The target was a YolD-like family protein from Lysinibacillus.

Target sequence: MKYDKKRDLTEWELEEIEQTIQRAFKLQKLVKLMLWDQNKLLGQVGLITGIDVYKKQLLLETDLSIKRINFDMIQKASLVDADD

Starting antibody Fv, numbered sequentially along each chain: VH: QVQLPESGPRLVKPSETLSLTCSVSGESIDDDDYLWTWIRQHPGKGLEWIGNIHDSGTTHYSPSLKTRLTISIDTSKNQFYLRLNSATAADTAVYYCARLTESFRSSGSQLLDRYVWGQGTTVTVSS VL: DIVMTQSPLSLPVTPGEPASISCRSSQSYVSSFLSLFLDWYLQKPGQSPQLLIYLGMFQASGVPDRFSGSGSGTYFTLKISRVEAEDVGVYYCMQIAQPPWTFGQGTKVEIK

Co-folded model of the target and the binder:
Amino acid sequence: MKYDKKRDLTEWELEEIEQTIQRAFKLQKLVKLMLWDQNKLLGQVGLITGIDVYKKQLLLETDLSIKRINFDMIQKASLVDADD
Amino acid sequence: QVQLPESGPRLVKPSETLSLTCSVSGESIDDDDYLWTWIRQHPGKGLEWIGNIHDSGTTHYSPSLKTRLTISIDTSKNQFYLRLNSATAADTAVYYCARLTESFRSSGSQLLDRYVWGQGTTVTVSS
Amino acid sequence: DIVMTQSPLSLPVTPGEPASISCRSSQSYVSSFLSLFLDWYLQKPGQSPQLLIYLGMFQASGVPDRFSGSGSGTYFTLKISRVEAEDVGVYYCMQIAQPPWTFGQGTKVEIK
Repeated sequence: MKYDKKRDLTEWELEEIEQTIQRAFKLQKLVKLMLWDQNKLLGQVGLITGIDVYKKQLLLETDLSIKRINFDMIQKASLVDADD
Repeated sequence: QVQLPESGPRLVKPSETLSLTCSVSGESIDDDDYLWTWIRQHPGKGLEWIGNIHDSGTTHYSPSLKTRLTISIDTSKNQFYLRLNSATAADTAVYYCARLTESFRSSGSQLLDRYVWGQGTTVTVSS
Repeated sequence: DIVMTQSPLSLPVTPGEPASISCRSSQSYVSSFLSLFLDWYLQKPGQSPQLLIYLGMFQASGVPDRFSGSGSGTYFTLKISRVEAEDVGVYYCMQIAQPPWTFGQGTKVEIK
């Protein structure tokens, strides 16, 4: 899916992302991140295994690799739910 | 067993340079996980961040002190330094060095071992 | 600069009772992940500061379970579920989200 521009997040959306990241990191639960990268919105699923404050990045371990995710790319975060 | 003793003159005359050394023992200062930090506390007051240096030499300085401030590191001596030019009575404080981190991992060493503060040294700026 | 404002500045407590200290940041809401970059420190009389809480809500190693941190956006809280006599001292919040790193003014906790 392709968007023409990056959406500015509300205070409420930023707070929700922060709390989800904290919980995912503390509890080592799978998280889905929606990332704005190069005019695309892409989903990634994995474990947050690190947070680098000065670099403003988190480490996301997926099935295939460890990715560095810039904080400013994150548009949404949610814990992975169990299927019905 | 990491220790961060501060050393340097306890009395500095106005207009002279305040110079302090933090000597790191129990580990190598060239570890890239840490920010080697100076913090001060004025008499009866709260804590004030002065600045920090990474082992690469990258620094960040408090804007209120930046024009007078130099923080440097010598990895071969396992030391980092504070130099504050043109001292005034307003610079009288307890000066702490600290090893802090901005890098958090879900595995690895306990956080308490990664955050270490020195005992502090009192510097008085007076004639 | 991000200004951190603590409340209250003085907190007399009765042992066994809960206590709460707040910290509010001046940062604009649009770009701040401040809850991820907030530490709480305790400075006991005559000692260097010691870390209690990091990343807004994580207890540092060896810190008793009665200490907890919470908050989001620009408002953060340190809670002590049951105050002990050994908890006296000055509590500081500190933001590490962006330089200059800044502390709150401190909250002096003392036994009534």

All structures and binding effects described here were computed, not measured.

## Variant 1: heavy-chain S103Y

Heavy-chain Ser103, in CDR-H3, hydrogen-bonded to target Asp52. Variant S103Y was predicted to be affinity-lowering. The tyrosine lay against target Gly50, Ile51, Asp52 and Leu59, but the hydrogen bond disappeared, as did the salt bridge from heavy-chain Arg105 to Asp52. The ring probably crowded out that arginine.

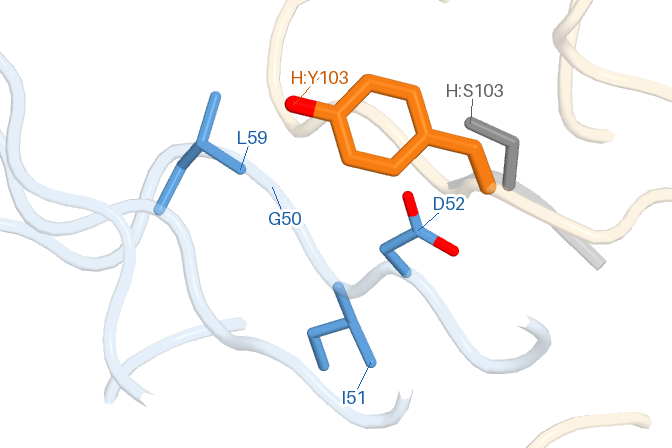
Heavy-chain S103Y beside target Gly50, Ile51, Asp52 and Leu59, with the old side chain gray, the new one orange and target residues blue. Each close-up shows one of several predicted models, with close polar atoms joined by dashes; a bond that most other predictions lack is treated as absent in the text.

## Variant 2: heavy-chain S103D + R105K

Ser103 and Arg105 both engaged target Asp52, and the arginine also touched target Leu59. The computed effect of S103D + R105K was unfavorable for binding. Asp103 placed a negative charge near Asp52, while Lys105 made no salt bridge. Repulsion, lost attraction or both could have been responsible.

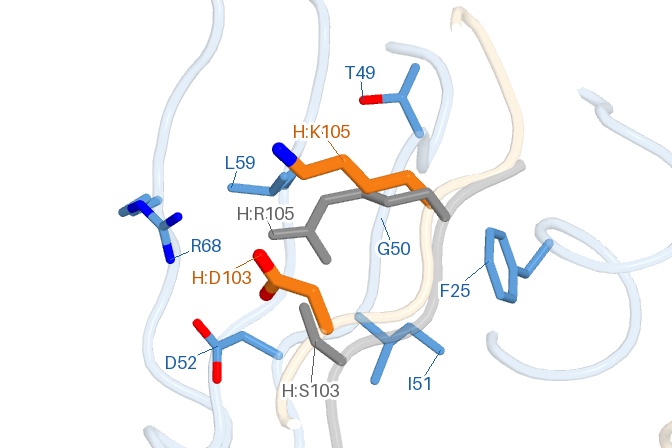
Heavy-chain S103D + R105K near target Asp52, Leu59 and Arg68.

## Variant 3: heavy-chain S103H + F104A

Next to Ser103, the partner of target Asp52, heavy-chain Phe104 contacted target Phe25 and Val53 and formed a backbone hydrogen bond with Ile51. This variant's predicted affinity was lower than the parent's. Ala104 kept only the backbone bond, His103 merely rested against Asp52, and the Arg105 salt bridge vanished again. Position 103 seemed to suit a small, neutral hydrogen-bonding residue, although losing the phenyl ring may also have mattered.

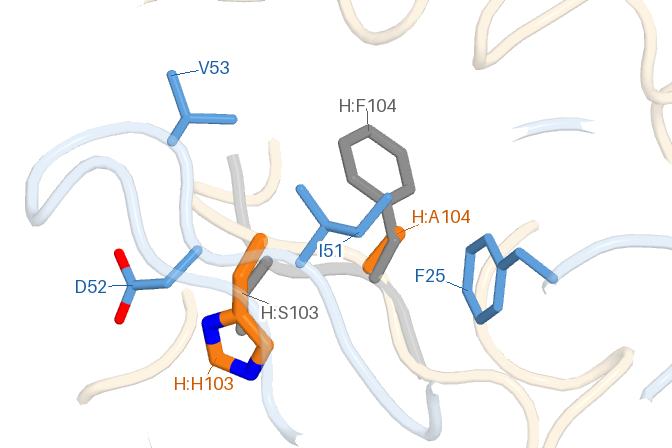
Heavy-chain S103H + F104A with target Phe25, Ile51, Asp52 and Val53.

## Variant 4: heavy-chain R105P + light-chain F33W

Heavy-chain Arg105 paired with target Asp52, while light-chain Phe33, in CDR-L1, nestled among target Leu14, Ile17, Glu18 and Phe71. With R105P + F33W, the modelled hold on the target loosened. Trp33 reached target Ile21 and Ile74 but left Leu14. Proline could not form the salt bridge, and heavy-chain Ser103 lost its hydrogen bond, so the cost may have arisen around Asp52.

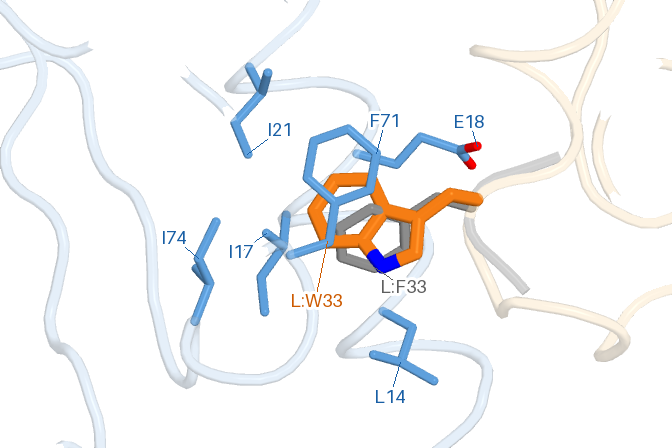
Light-chain F33W among target Leu14, Ile17, Glu18, Ile21, Phe71 and Ile74.

## Variant 5: light-chain Y29Q + S35W

Tyr29 had no stable target contact, whereas Ser35 hydrogen-bonded to target Glu18 and, through its backbone, to Gln22. Variant Y29Q + S35W was predicted to be roughly affinity-preserving. Gln29 grazed target Leu14, and Trp35 hydrogen-bonded to Glu18 while lying against it and Gln22. This helix surface apparently had room for a larger hydrogen-bond donor. The parent was retained.

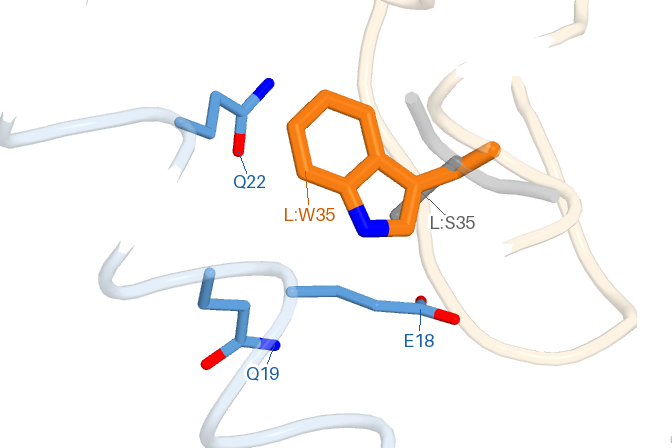
Light-chain S35W beside target Glu18, Gln19 and Gln22.

## Variant 6: heavy-chain R105K + light-chain W101Y

Heavy-chain Arg105 bridged to target Asp52, and light-chain Trp101, in CDR-L3, leaned on target Tyr54. The predicted effect of R105K + W101Y was unfavorable. Tyr101 made no lasting contact, and heavy-chain Ser103 lost its hydrogen bond. Lysine again missed the salt bridge, suggesting that charge alone could not replace arginine's reach and geometry, though the two substitutions' costs were not separated.

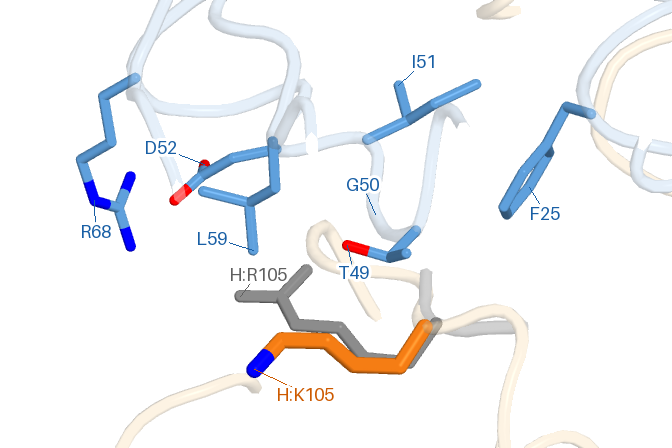
Heavy-chain R105K near target Asp52, Leu59 and Arg68.

## Variant 7: heavy-chain E102R

Glu102 sat near the like-charged target Asp52, hydrogen-bonded to the backbones of Val53 and Tyr54, and touched the Tyr54 side chain. The E102R variant's computed affinity fell below the parent's. Arg102 now approached the positive target Lys55, and heavy-chain Ser103 and Arg105 lost their polar bonds to Asp52. Charge reversal seemingly traded one repulsion for another and disturbed the loop.

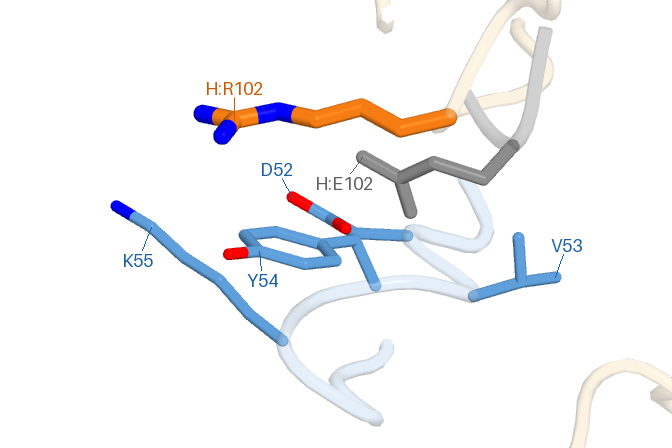
Heavy-chain E102R with target Asp52, Val53, Tyr54 and Lys55.

## Variant 8: heavy-chain L35R + light-chain L55R

Heavy-chain Leu35 contacted target Tyr54. Light-chain Leu55 contacted target Phe25, and its backbone hydrogen-bonded to Gln22. With L35R + L55R, the predicted hold loosened greatly. The complex could not be modelled reliably, so the new contacts were unknown. Long, charged side chains plausibly fitted poorly where leucines had met aromatic rings.

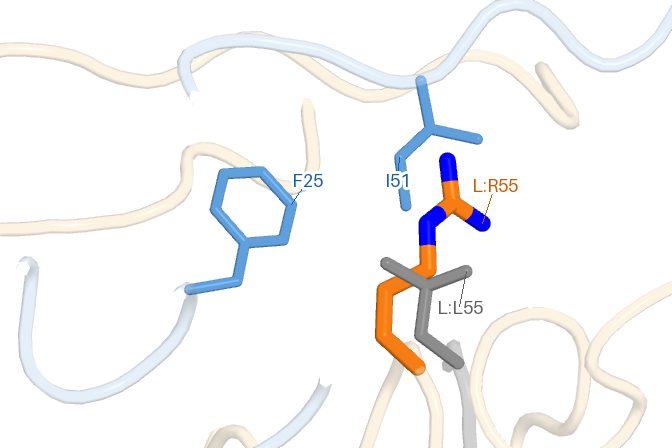
Light-chain L55R with target Phe25 and Ile51.

## Variant 9: light-chain F37N + F58P

Phe37 lay against target Val53 and Phe71, and Phe58, in CDR-L2, against target Lys26. Variant F37N + F58P was predicted to be strongly affinity-lowering. No trustworthy binding geometry emerged. Asparagine may have been too polar for the hydrophobic patch, or proline may have distorted its loop.

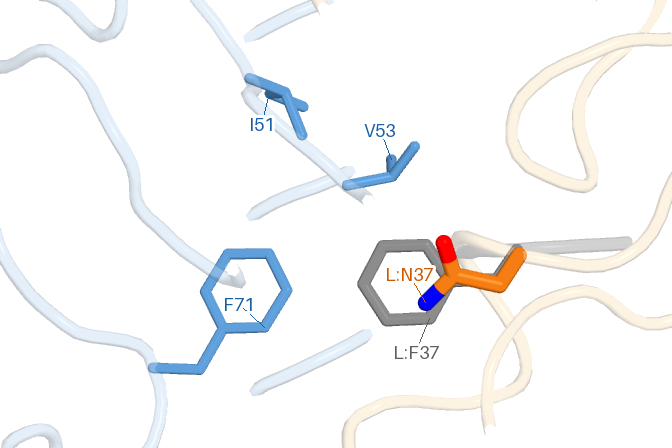
Light-chain F37N with target Ile51, Val53 and Phe71.

## Variant 10: heavy-chain S106Y + light-chain F37M

Heavy-chain Ser106 touched target Phe25, Gln28 and Thr49 and hydrogen-bonded to the Thr49 backbone. Light-chain Phe37 contacted target Val53 and Phe71. The computed effect of S106Y + F37M was favorable, and this variant became the parent.

Tyr106 kept the serine's neighbors and the backbone-to-backbone bond with Thr49, and added hydrogen bonds to the Phe25 and Lys26 backbones. Met37 retained Val53, while light-chain Leu34 took up Phe71. Tyrosine's length probably let it link the target's strand and helix, but the methionine may have contributed.

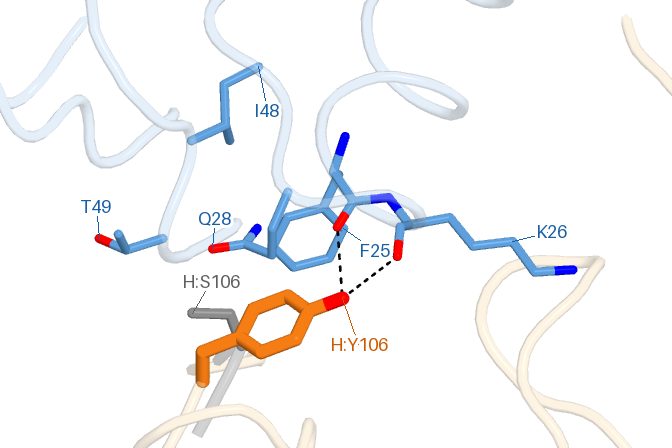
Heavy-chain S106Y among target Phe25, Lys26, Gln28, Ile48 and Thr49.

## Variant 11: light-chain F33D + F58M

In the new parent, Phe33 contacted target Leu14, Ile17, Ile21 and Phe71, and Phe58 contacted target Phe25 and Lys26. This variant's predicted affinity was far lower than the parent's. Its placement on the target was too uncertain to interpret. Burying aspartate among hydrophobic residues near target Glu18 was a likely penalty, possibly compounded by losing the ring at 58.

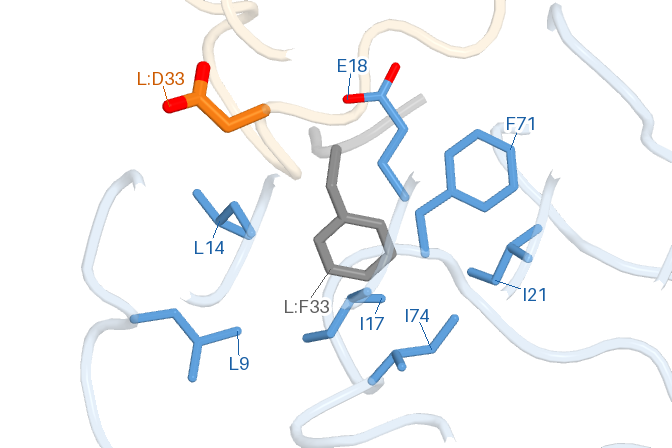
Light-chain F33D with target Leu14, Ile17, Glu18, Ile21 and Phe71.

## Variant 12: light-chain V30P + S32R

Val30 touched target Leu14, while Ser32 only brushed target Lys56 and Phe71. With V30P + S32R, the modelled hold tightened, and both substitutions were carried forward. Pro30 had no persistent contact, but Arg32 took over Leu14 and hydrogen-bonded to the backbones of target Phe71 and Ile74. Heavy-chain Phe104 and light-chain Leu36 also gained contact with target Ile51. Arginine's long stem and terminal donors likely suited this site, while proline may have stiffened the loop.

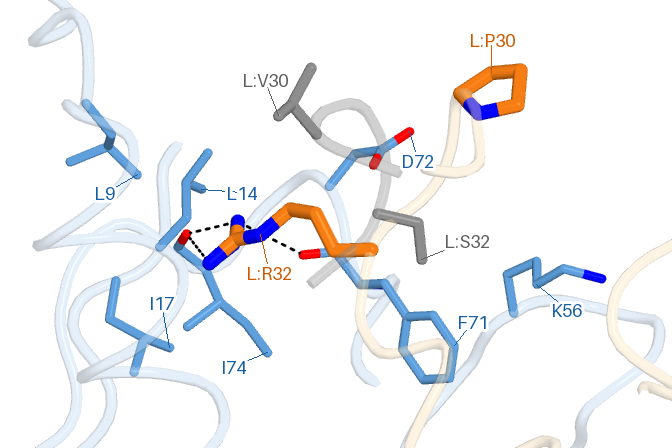
Light-chain V30P + S32R near target Leu14, Lys56, Phe71 and Ile74.

## Variant 13: heavy-chain Y106Q

Tyr106 lay against target Phe25, Gln28 and Thr49 and hydrogen-bonded to the backbones of Phe25, Lys26 and Thr49. Variant Y106Q was computed to be sharply affinity-lowering. Glutamine preserved the bonds to Phe25 and Thr49 but lost the Lys26 bond and the packing against Thr49. This lone substitution showed that the tyrosine mattered, probably because its rigid ring both filled space and positioned the hydroxyl.

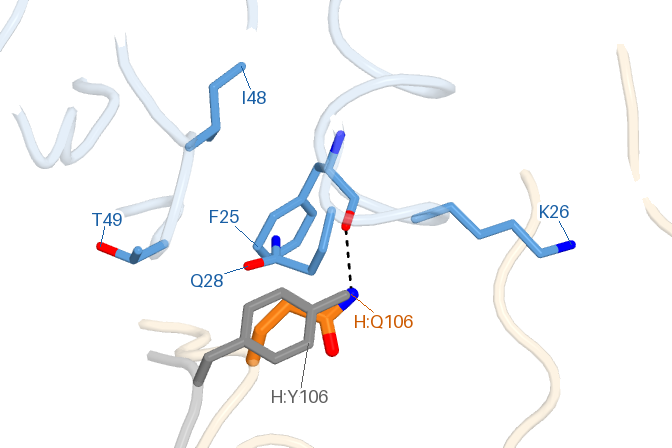
Heavy-chain Y106Q among target Phe25, Lys26, Gln28 and Thr49.

## Variant 14: light-chain S31Q + M57H

Ser31 skimmed target Lys56. Met57 rested against target Gln22 and Lys26, and its backbone hydrogen-bonded to Lys26. The predicted effect of S31Q + M57H was highly unfavorable. Gln31 found no steady partner, His57 scarcely reached Gln22 and Lys26, and binder contacts with target Ile51 were lost. Flexible methionine may have followed the helix surface better than histidine could, although it was not replaced alone.

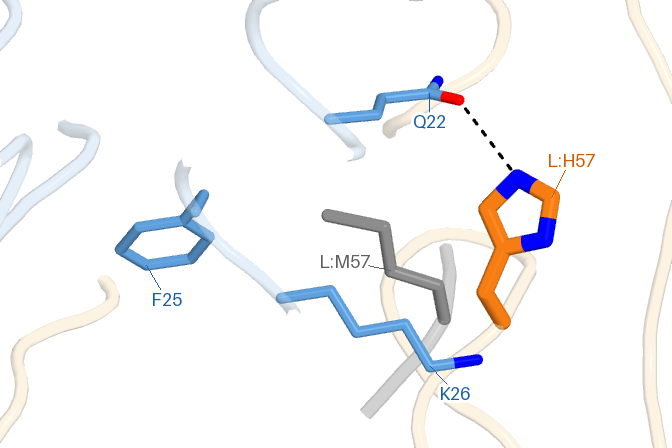
Light-chain M57H beside target Gln22, Phe25 and Lys26.

## Variant 15: light-chain S31Y + F58L

Ser31 made glancing contact with target Lys56, and Phe58 lay against target Phe25 and Lys26. This variant's computed affinity was far below the parent's. Tyr31 settled against Lys56 and Leu58 kept the same neighbors, while heavy-chain Phe104 left target Ile51 and light-chain Gly71 lost its backbone bond to target Gln22. These modest changes did not readily explain so large a drop.

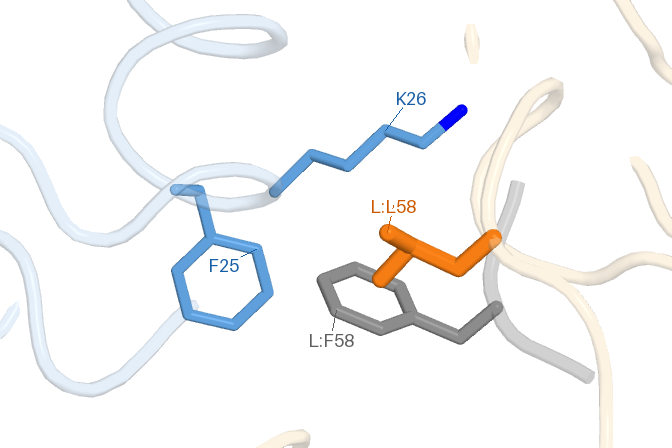
Light-chain F58L beside target Phe25 and Lys26.

## Variant 16: heavy-chain E102V

Glu102 now touched target Tyr54 and shared a backbone hydrogen bond with Val53. With E102V, the predicted hold tightened, and the variant became the parent. Valine kept both interactions and added packing against Val53, while heavy-chain Leu35 and His54 gained contact with Tyr54. A compact nonpolar residue probably suited this spot between target Asp52 and Lys55, where either charge could meet repulsion.

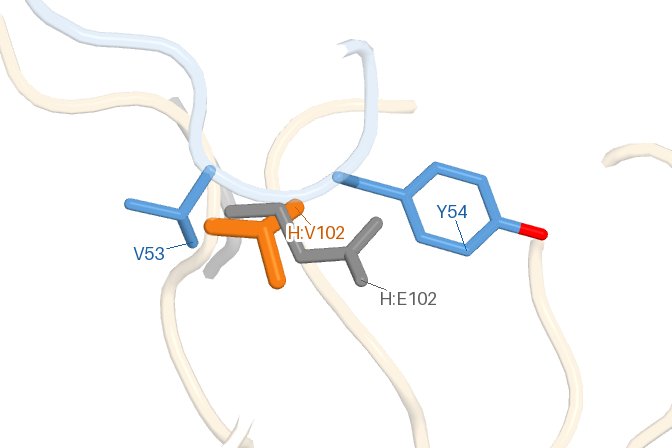
Heavy-chain E102V with target Val53 and Tyr54.

## Variant 17: heavy-chain Y106R + light-chain S35N

Heavy-chain Tyr106 hydrogen-bonded to the backbones of target Phe25, Lys26 and Thr49, and light-chain Ser35 to target Glu18 and Gln22. Variant Y106R + S35N was predicted to be affinity-lowering. Arg106 kept the packing and the Thr49 bond but lost the bonds to Phe25 and Lys26. Asn35 hydrogen-bonded only through its backbone, to Glu18. The missing polar contacts at either site plausibly accounted for the decline.

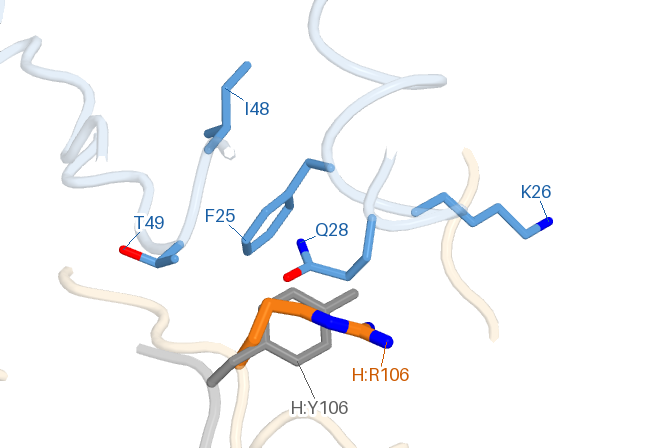
Heavy-chain Y106R among target Phe25, Lys26, Gln28 and Thr49.

## The resulting design

The best design was variant 16, carrying heavy-chain E102V + S106Y and light-chain V30P + S32R + F37M. Its interface was confidently modelled, and it was predicted to bind far better than the starting antibody.

Final sequence: VH: QVQLPESGPRLVKPSETLSLTCSVSGESIDDDDYLWTWIRQHPGKGLEWIGNIHDSGTTHYSPSLKTRLTISIDTSKNQFYLRLNSATAADTAVYYCARLTVSFRYSGSQLLDRYVWGQGTTVTVSS VL: DIVMTQSPLSLPVTPGEPASISCRSSQSYPSRFLSLMLDWYLQKPGQSPQLLIYLGMFQASGVPDRFSGSGSGTYFTLKISRVEAEDVGVYYCMQIAQPPWTFGQGTKVEIK

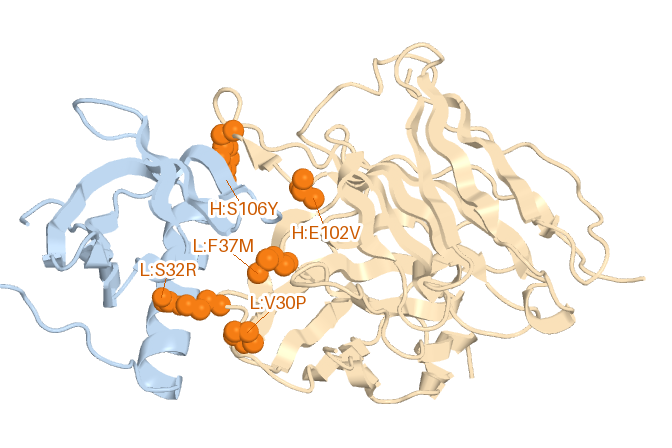
The final complex, with the target pale blue, the binder pale orange and side chains differing from the start as orange spheres.

## What the target wanted

In CDR-H3, the predictions favored backbone pairing with target Thr49, Ile51 and Val53, a small nonpolar residue at heavy-chain 102 against Val53 and Tyr54, and tyrosine at 106 to reach the Phe25 and Lys26 backbones. Heavy-chain Ser103 and Arg105 were never bettered, although their early bonds to target Asp52 were absent from the final model.

On the light chain, they favored arginine at 32 for the target's Phe71 and Ile74 backbones, phenylalanine at 33 against Ile17, Ile21 and Phe71, a hydrogen-bond donor at 35 for Glu18, and a hydrophobic residue at 37 beside Val53. Light-chain Met57 and Phe58 covered the target helix around Lys26. These light-chain preferences were less certain because all came from paired substitutions.

The predictions disfavored bulk or negative charge at heavy-chain 103, arginine at 102, and glutamine in place of Tyr106. More tentatively, they argued against enlarging light-chain Ser31, replacing light-chain Phe58, or putting charged or polar side chains where the binder met the target's hydrophobic patches.